Q: The target is a HEAT repeat domain-containing protein from Actinomycetes, possibly a single domain of it.

Target sequence: MPDYFASRKLLLELQSHESEVAVVADKLGWGLLGVLQENPAGLDPYEVIWGKSAALTLHYREDFLTKSPCAFVTGADERQVHTAARLVEARLKPATLDDLLEAADALRHIPADFALAVLRLGLGSPESFDERFATRIAEAAEHPQEEMRKAAAWATSYMIWTQFIQLLDQLAEHDPSDDVRRVARNILNAYLADSAS

Starting nanobody, numbered sequentially: QVQLQESGGGLVQPGGSLRLSCAASGLSRRPIYSSWYRQAPGKERELVATTYPGTAGTQYADSVKGRFTISRDNAKNTVSLQMNSLKPEDTAVYYCNLNGYRFNFGTNYWGQGTQVTVSS

Backbone model:
Amino acid sequence: MPDYFASRKLLLELQSHESEVAVVADKLGWGLLGVLQENPAGLDPYEVIWGKSAALTLHYREDFLTKSPCAFVTGADERQVHTAARLVEARLKPATLDDLLEAADALRHIPADFALAVLRLGLGSPESFDERFATRIAEAAEHPQEEMRKAAAWATSYMIWTQFIQLLDQLAEHDPSDDVRRVARNILNAYLADSAS
Amino acid sequence: QVQLQESGGGLVQPGGSLRLSCAASGLSRRPIYSSWYRQAPGKERELVATTYPGTAGTQYADSVKGRFTISRDNAKNTVSLQMNSLKPEDTAVYYCNLNGYRFNFGTNYWGQGTQVTVSS
């Protein structure tokens, strides 16, 4: 079966940058493939897709949880995905990994802003496990406020890092909040289903 | 758990028609796009047709344009491939593919495949 590869999600500035991503698609020679309207009932984000086919595509997405505009490349061939993603990143100049880490650090003591920064760590995380990201997400998972722990759980939903299985299990089994337990359990179940296949 | 089940394959004479269907169960979120792939013995799997949501529509491999039509029924969570004017070269196992979400990370779902044989 063809594999599925995705580049990291490149977080764009707070305002929509759809037209800038469309310009990058045009420079690649990739036409519009589809537009998905936001659907709150299913937590479905607004998304625009370009490519020559489903085998290698550029996406603009307004992430549903964070409302953050992002861009990323998906495809069946890892090398093609990485090559296209490097070109896209160079043209869009998105938030860097360090930018995301610094934002979380700067906002640590402002709960609502910190929750969003933690979600953006999840959304914009690198493809492979990164201890710097994981440490900050784990710190939020131990926060006294329920909304912070819930944001930490949701942040783990943007990637599959097996290092989060123990954290998710602890939240699912022992967190005092029904909502946090439910969210963590659902994400943990998705992790385990993915690793079994 | 998401499961895809293809149906509608079989043996048909050249020039005949078949309609493949793919039923999805266990979806918690709508798919991003749906595709049909095929694989003939000894060949690599190839993309045959894709349907995207919205007005941008559909795409087809050059070898099937004008003969095959992909369609989606969102109410029934099914995707279909109408195959007309079939040729021996269309003989293959046909696979349904959905690109979608498992929570907030993307994934592909695949069916088990259905055999199409075009022979006199």
């Amino acid at each position: 079966m063809p594999d599925y590869f995705a580049s990291r999600k490149l977080l764009l500035e707070l305002q929509s940058h759809e037209s800038e991503v469309a310009v990058v698609a045009d420079k690649l020679g990739w036409g519009l493939l589809g537009v998905l309207q936001e659907n709150p009932a299913g937590l479905d984000p607004y998304e625009v897709i370009w490519g020559k086919s489903a085998a290698l595509t550029l996406h603009y997405r307004e992430d549903f949880l964070t409302k953050s505009p992002c861009a990323f490349v998906t495809g069946a061939d890892e090398r093609q995905v990485h090559t296209a993603a490097r070109l896209v990143e160079a043209r869009l100049k998105p938030a860097t990994l360090d930018d995301l880490l610094e934002a979380a650090d700067a906002l640590r003591h402002i709960p609502a802003d910190f929750a969003l920064a933690v979600l953006r760590l999840g959304l914009g995380s690198p493809e492979s496990f990164d201890e710097r990201f994981a440490t900050r997400i784990a710190e939020a998972a131990e926060h006294p406020q329920e909304e912070m722990r819930k944001a930490a759980a949701w942040a783990t939903s943007y990637m599959i890092w097996t290092q989060f299985i123990q954290l998710l299990d602890q939240l699912a089994e022992h967190d005092p909040s029904d909502d946090v337990r439910r969210v963590a359990r659902n994400i943990l179940n998705a992790y385990l289903a993915d690793s079994a296949s | 758990q998401v499961q895809l089940q293809e149906s509608g394959g079989g043996l048909v004479q050249p020039g005949g028609s078949l309609r493949l269907s793919c039923a999805a169960s266990g979806l918690s979120r709508r798919p991003i796009y749906s595709s049909w792939y095929r694989q003939a013995p000894g060949k690599e799997r190839e993309l045959v047709a894709t349907t995207y949501p919205g007005t941008a529509g559909t795409q087809y491999a050059d070898s099937v344009k004008g003969r095959f039509t992909i369609s989606r029924d969102n109410a029934k969570n099914t995707v279909s491939l109408q195959m007309n004017s079939l040729k021996p070269e269309d003989t293959a196992v046909y696979y349904c593919n959905l690109n979608g979400y498992r929570f907030n990370f993307g994934t592909n779902y695949w069916g088990q495949g259905t055999q199409v044989t075009v022979s006199s």

A: All structures and binding changes here come from a prediction model, not from lab measurements.

Q: What happens with S to G at position 35 in the binder's CDR1 and G to I at 106 in CDR3?

A: Predicted binding is weaker, so the starting design remains the reference. Position 35 loses its faint touch on the target's A54. I106 settles against target Y4 and F72, where glycine hardly reached Y4, and binder Y52 gains I49 but loses its hydrogen bond to the A54 backbone. The added hydrophobic contact apparently does not make up for the other changes.

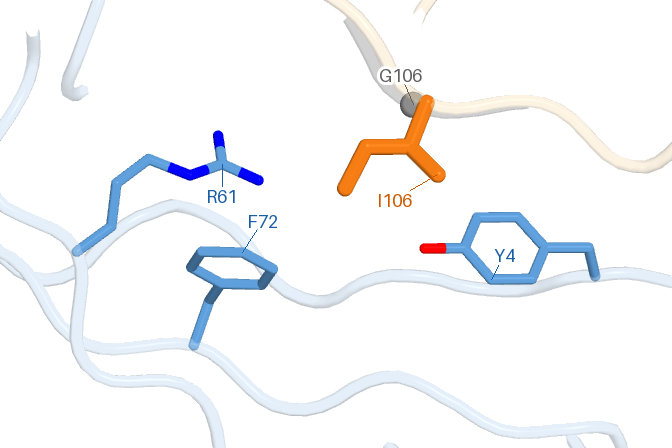
G106I near target Y4, R61 and F72, with the old side chain gray, the new one orange and target residues blue. In every panel, a dashed line is a polar contact in that particular model; the text counts only contacts that most of the models share.

Q: And Y to F at position 52 in CDR2, with N to I at 99 in CDR3?

A: The pair is predicted to improve binding and becomes the reference. F52 gives up the hydrogen bond to target A54, keeps L33 and adds I49. I99 lies against target Y4, which asparagine only grazed. Both replacements bring less polar side chains to hydrophobic strand residues, a plausible source of the gain, though their shares cannot be separated.

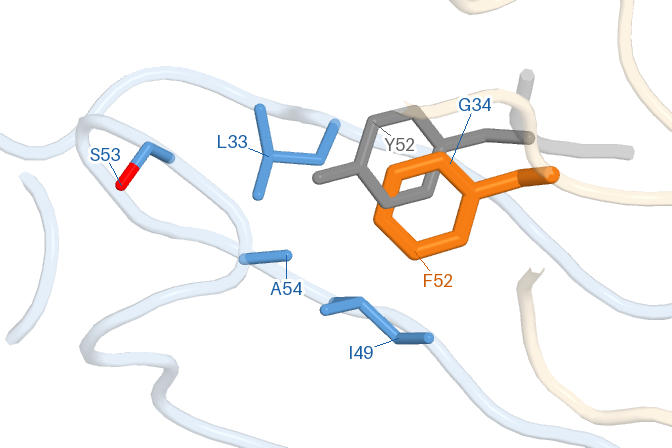
Y52F beside target L33, I49 and A54.

Q: What about Y to F at position 33 in CDR1 and G to P at 106?

A: Predicted binding is essentially unchanged, and the reference stays. F33 adds target I49 and T57 to its A54 contact, and P106 rests on Y4 and A6. Meanwhile, binder R29 loses a hydrogen bond to G42, and framework contacts with target M1 and P2 lapse. Gains and losses may cancel.

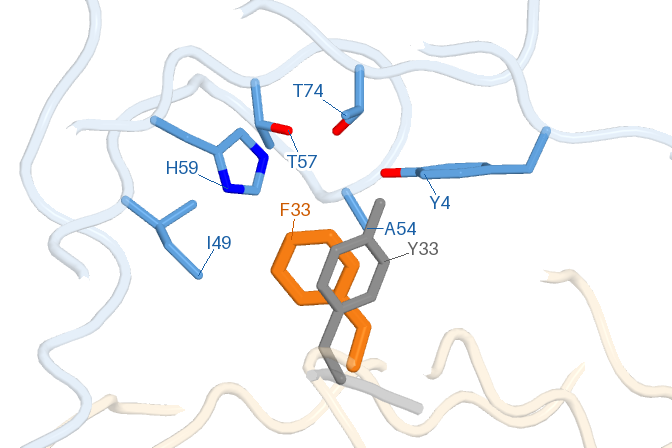
Y33F near target I49, A54 and T57.

Q: Suppose I goes to M at position 32 in CDR1, and F to L at 52?

A: That is a large predicted loss, and the model cannot place the binder reliably. In the reference, I32 only brushes the target, while F52 covers target L33 and I49. Leucine may fill that space less well than a ring, but methionine could also be responsible.

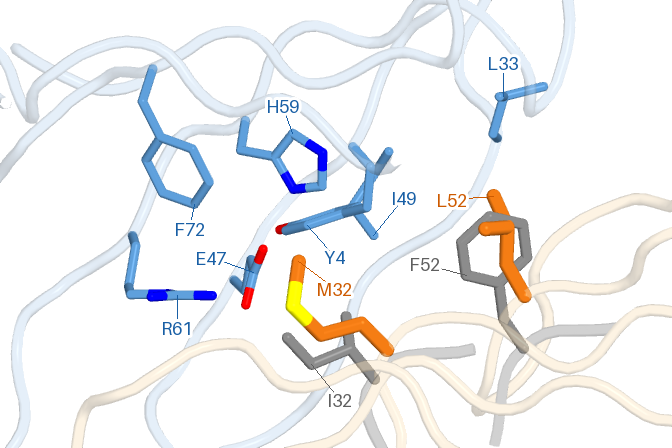
F52L and I32M near target L33, E47, I49 and R61.

Q: How do Y to G at position 101 and R to F at 102 fare in CDR3?

A: This variant is far less likely to bind, by the model, and has no dependable docked structure. In the reference, Y101 hydrogen-bonds to target E47 and R61, and R102 forms a salt bridge with D194 while lying along that helix. Glycine and phenylalanine cannot supply those side-chain bonds, which probably explains the loss.

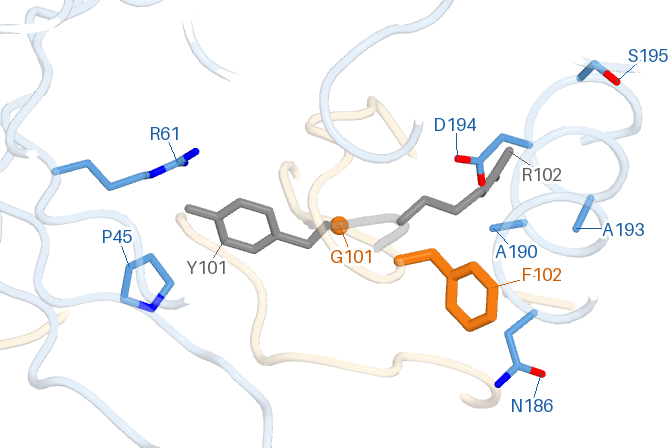
R102F and Y101G near target R61, A190 and D194.

Q: What of I to L at position 32, with F to W at 105 in CDR3?

A: Predicted binding holds about level, so neither is kept. L32 makes firmer contact with target L36. W105 retains I160 and A190, spreads onto Y191 and hydrogen-bonds to D194. However, binder F52 loses its contact with I49, and N104 no longer sits closely against S157, perhaps offsetting the larger ring's reach.

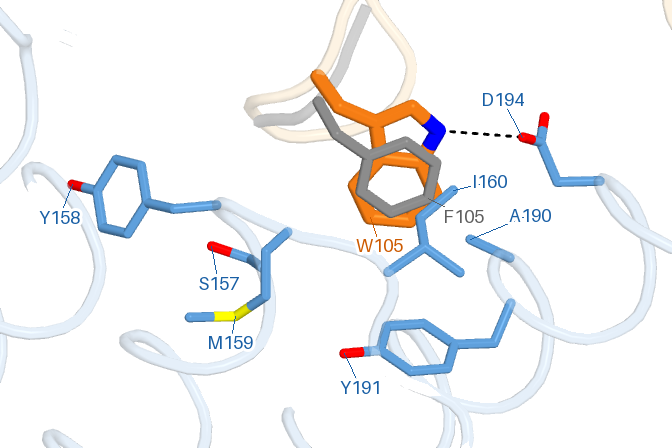
F105W among target S157, I160, A190, Y191 and D194.

Q: And Y to S at position 101, with F to M at 103 in CDR3?

A: These are predicted to destabilize the complex greatly. Serine makes none of tyrosine's contacts with target E47 and R61. M103 keeps W154 and I187 but loses N186 and A190, and binder N104 loses its backbone hydrogen bond with S157. Both variants that shorten position 101 fare badly, suggesting that tyrosine's reach matters, though neither changes it alone.

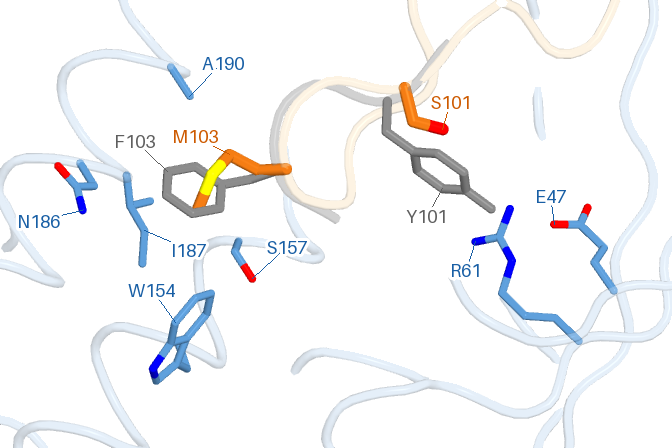
F103M and Y101S near target E47, R61, W154 and I187.

Q: What follows from R to H at position 29 in CDR1 and G to W at 57 in CDR2?

A: Predicted binding is much weaker. R29 forms a salt bridge with target D44 and hydrogen-bonds to the backbone of G42 and L43, whereas the shorter, mostly uncharged histidine only skims this loop. W57 gains contact with target L33 and S53, but binder R102 loses its salt bridge and N104 its hold on S157. The bulky tryptophan may also shift the binder.

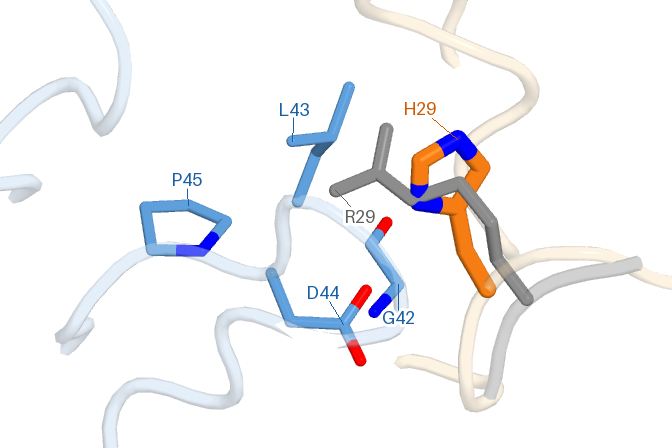
R29H beside target G42, L43 and D44.

Q: How about T to L at position 50 and T to M at 55, both in CDR2?

A: They are predicted to impair binding severely, leaving no trustworthy placement. In the reference, T50 meets target A54, and T55 meets G34 and V35. Longer side chains may crowd these spots, but there are no new contacts to test that against.

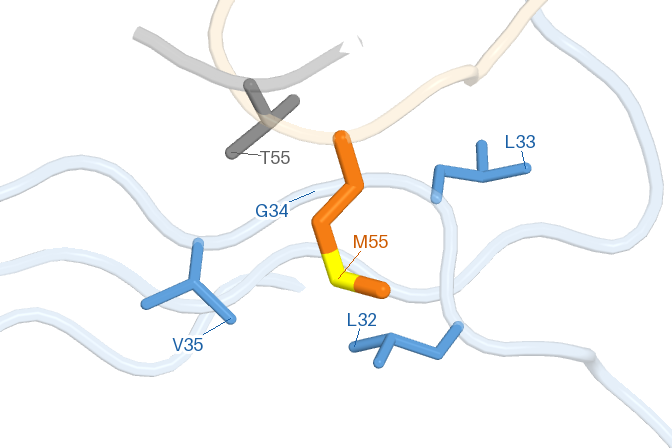
T55M near target L33, G34 and V35.

Q: And P to Y at position 53 in CDR2, with N to E at 108 in CDR3?

A: The result is a large predicted loss, with no reliable docking. In the reference, P53 rests on target L36, while N108 touches Y4 and hydrogen-bonds to the P2 backbone. Losing proline's rigidity could reshape CDR2, and glutamate would bring negative charge near target D3. Both explanations are tentative.

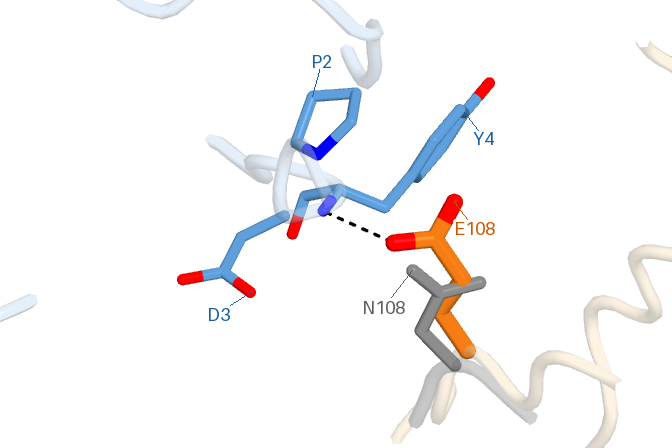
N108E near target P2, D3 and Y4.

Q: What about P to M at position 53 and R to K at 102?

A: Predicted binding is far weaker. M53 still contacts target L36, and K102 keeps A190 and the D194 salt bridge, dropping only A193. Binder N104 loses its backbone bond with S157. These modest changes do not explain so large a loss, although proline's control of loop shape may again be involved.

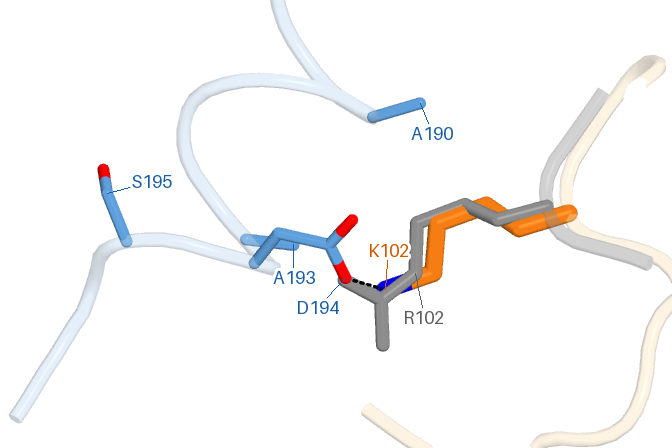
R102K beside target A190, A193 and D194.

Q: What does CDR1 do with R to S at position 29 and R to Y at 30?

A: The variant is less likely to bind, by the model. Both arginines form salt bridges with target D44 and hydrogen-bond to nearby backbone, R30 reaching Q37 and P45. Serine and tyrosine make only glancing contact with D44, and binder R102's salt bridge also disappears. This acidic loop seems to favor long, positive side chains.

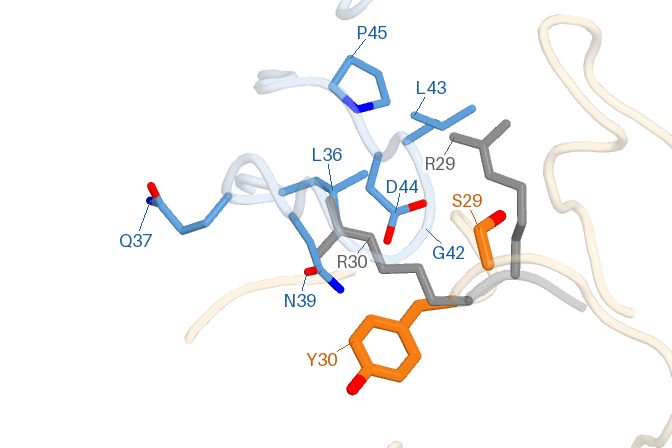
R30Y and R29S near target Q37, G42, D44 and P45.

Q: And F to L at position 103, with N to S at 108?

A: This is a predicted gain, and the variant becomes the reference. L103 keeps target I187 and A190, exchanging W154 and N186 for S157. S108 stays on Y4 without the hydrogen bond to P2. Branched leucine may fit between these helical residues better than phenylalanine, but the contacts do not establish which replacement helps.

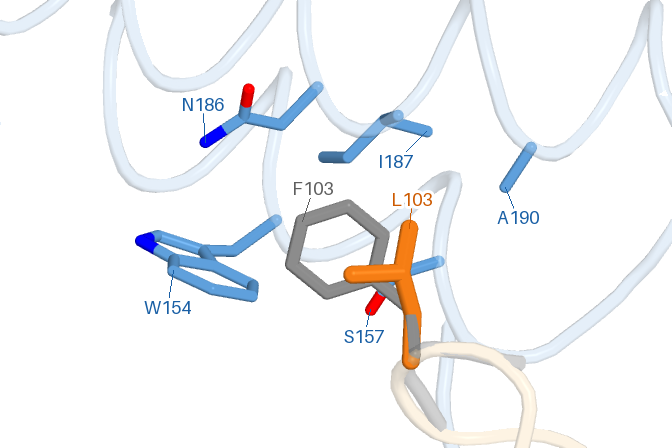
F103L among target W154, S157, I187 and A190.

Q: What happens with T to P at position 55, F to W at 105 and T to V at 107?

A: Together they are predicted to stabilize the complex, giving a new reference. In CDR2, P55 gives up threonine's hydrogen bond to the target L33 backbone. In CDR3, V107 grazes Y4 just as threonine does. W105 trades Y158 for S157, A190, Y191 and D194, while keeping I160. That broader coverage may help, but W105 brought no net gain alongside L32, so it cannot take sole credit.

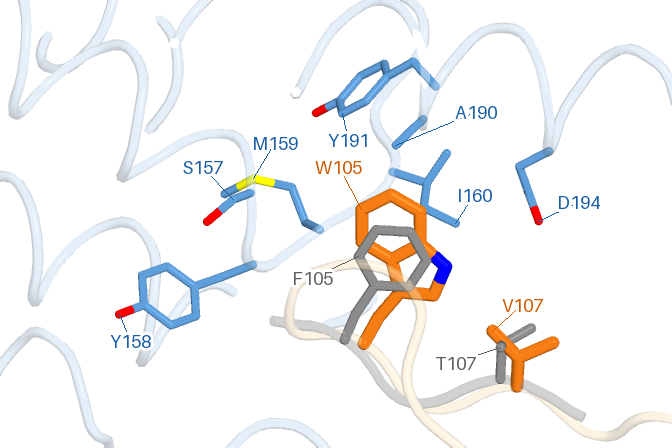
F105W and T107V, with target S157, I160, A190, Y191 and D194.

Q: What about I to L at position 32 and G to A at 100 in CDR3?

A: Predicted binding stays about the same, and the reference is retained. L32 again fits against target L36, A100 is as detached from the target as glycine, and binder Y101 adds contact with E47. Leucine at 32 appears tolerated, with no evident benefit in either pairing.

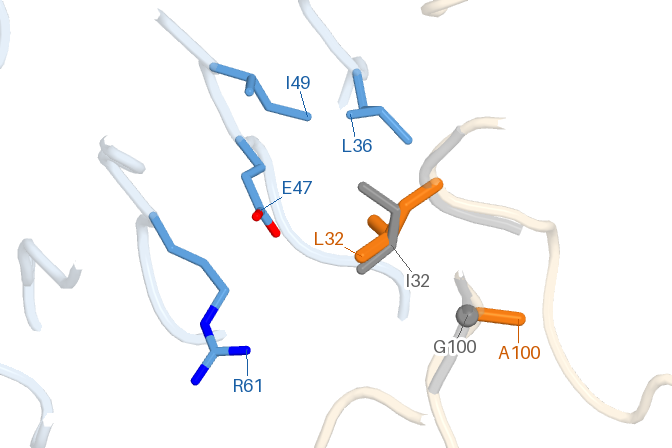
I32L and G100A near target L36, E47, I49 and R61.

Q: And R to S at position 29, with Y to F at 33?

A: The pair is predicted to impair binding. S29 loses arginine's salt bridge to target D44 and its bonds to the G42 and L43 backbone. F33 keeps A54, while binder Q59 loses L33. Since F33 appeared in a neutral variant and every variant lacking R29 does worse, the missing arginine is the likelier cause.

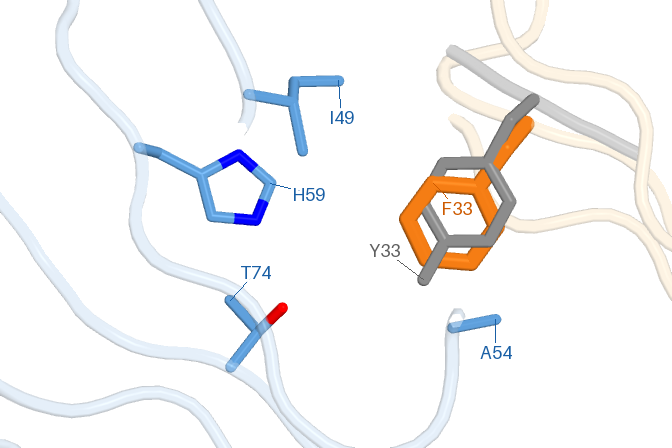
Y33F near target I49, A54, H59 and T74.

Q: How about Y to I at position 33, F to E at 52 and G to V at 57?

A: Predicted binding is much weaker. I33 only brushes target A54, where tyrosine sits firmly. E52 keeps L33 and adds G34 but loses I49 and A54. V57 gains L33, while binder R30 loses several contacts, including its bond to Q37. A charge on this hydrophobic patch is probably costly, though the three effects are entangled.

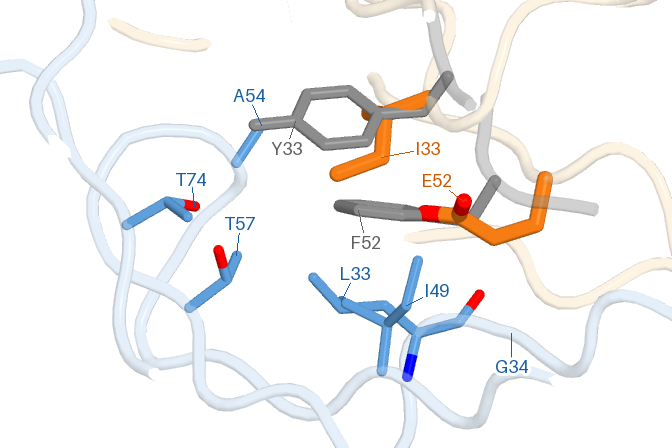
F52E and Y33I near target L33, G34, I49 and A54.

Q: Which design comes out best?

A: The one carrying Y52F, T55P, N99I, F103L, F105W, T107V and N108S. Its predicted binding is far stronger than the starting design's, and its modelled interface is confident.

Its sequence: QVQLQESGGGLVQPGGSLRLSCAASGLSRRPIYSSWYRQAPGKERELVATTFPGPAGTQYADSVKGRFTISRDNAKNTVSLQMNSLKPEDTAVYYCNLIGYRLNWGVSYWGQGTQVTVSS

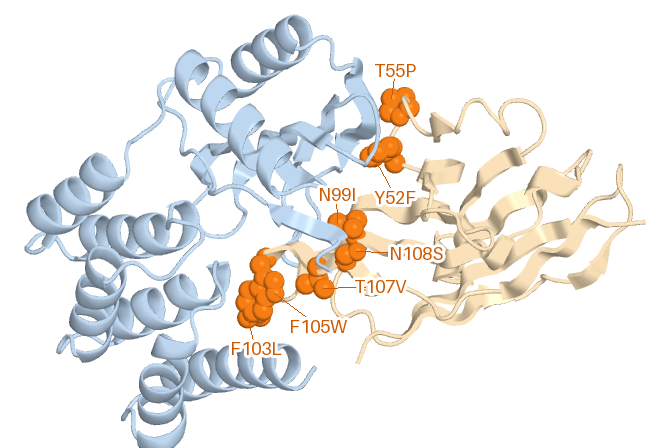
The final complex, with the target pale blue, the binder pale orange and side chains that differ from the start as orange spheres.

Q: What does this target want from a binder?

A: The predictions favor charged and polar anchors around hydrophobic contacts. Binder R29 and R30 engage the target's D44 loop, Y101 bonds to E47 and R61, R102 pairs with D194, and N104 holds S157. On the target's strands, the favored design has aromatic rings at 33 and 52 against A54, L33 and I49, proline at 53 on L36, and isoleucine at 99 with a small serine at 108 on Y4. On the helical side, it has leucine at 103 against I187 and A190, and tryptophan at 105 across I160 and Y191.

The predictions argue against replacing those arginines, shortening Y101, losing P53, putting a negative charge at 52 or 108, or enlarging 50 and 57. Each warning rests on combined replacements, and extra contacts alone do not ensure a predicted gain.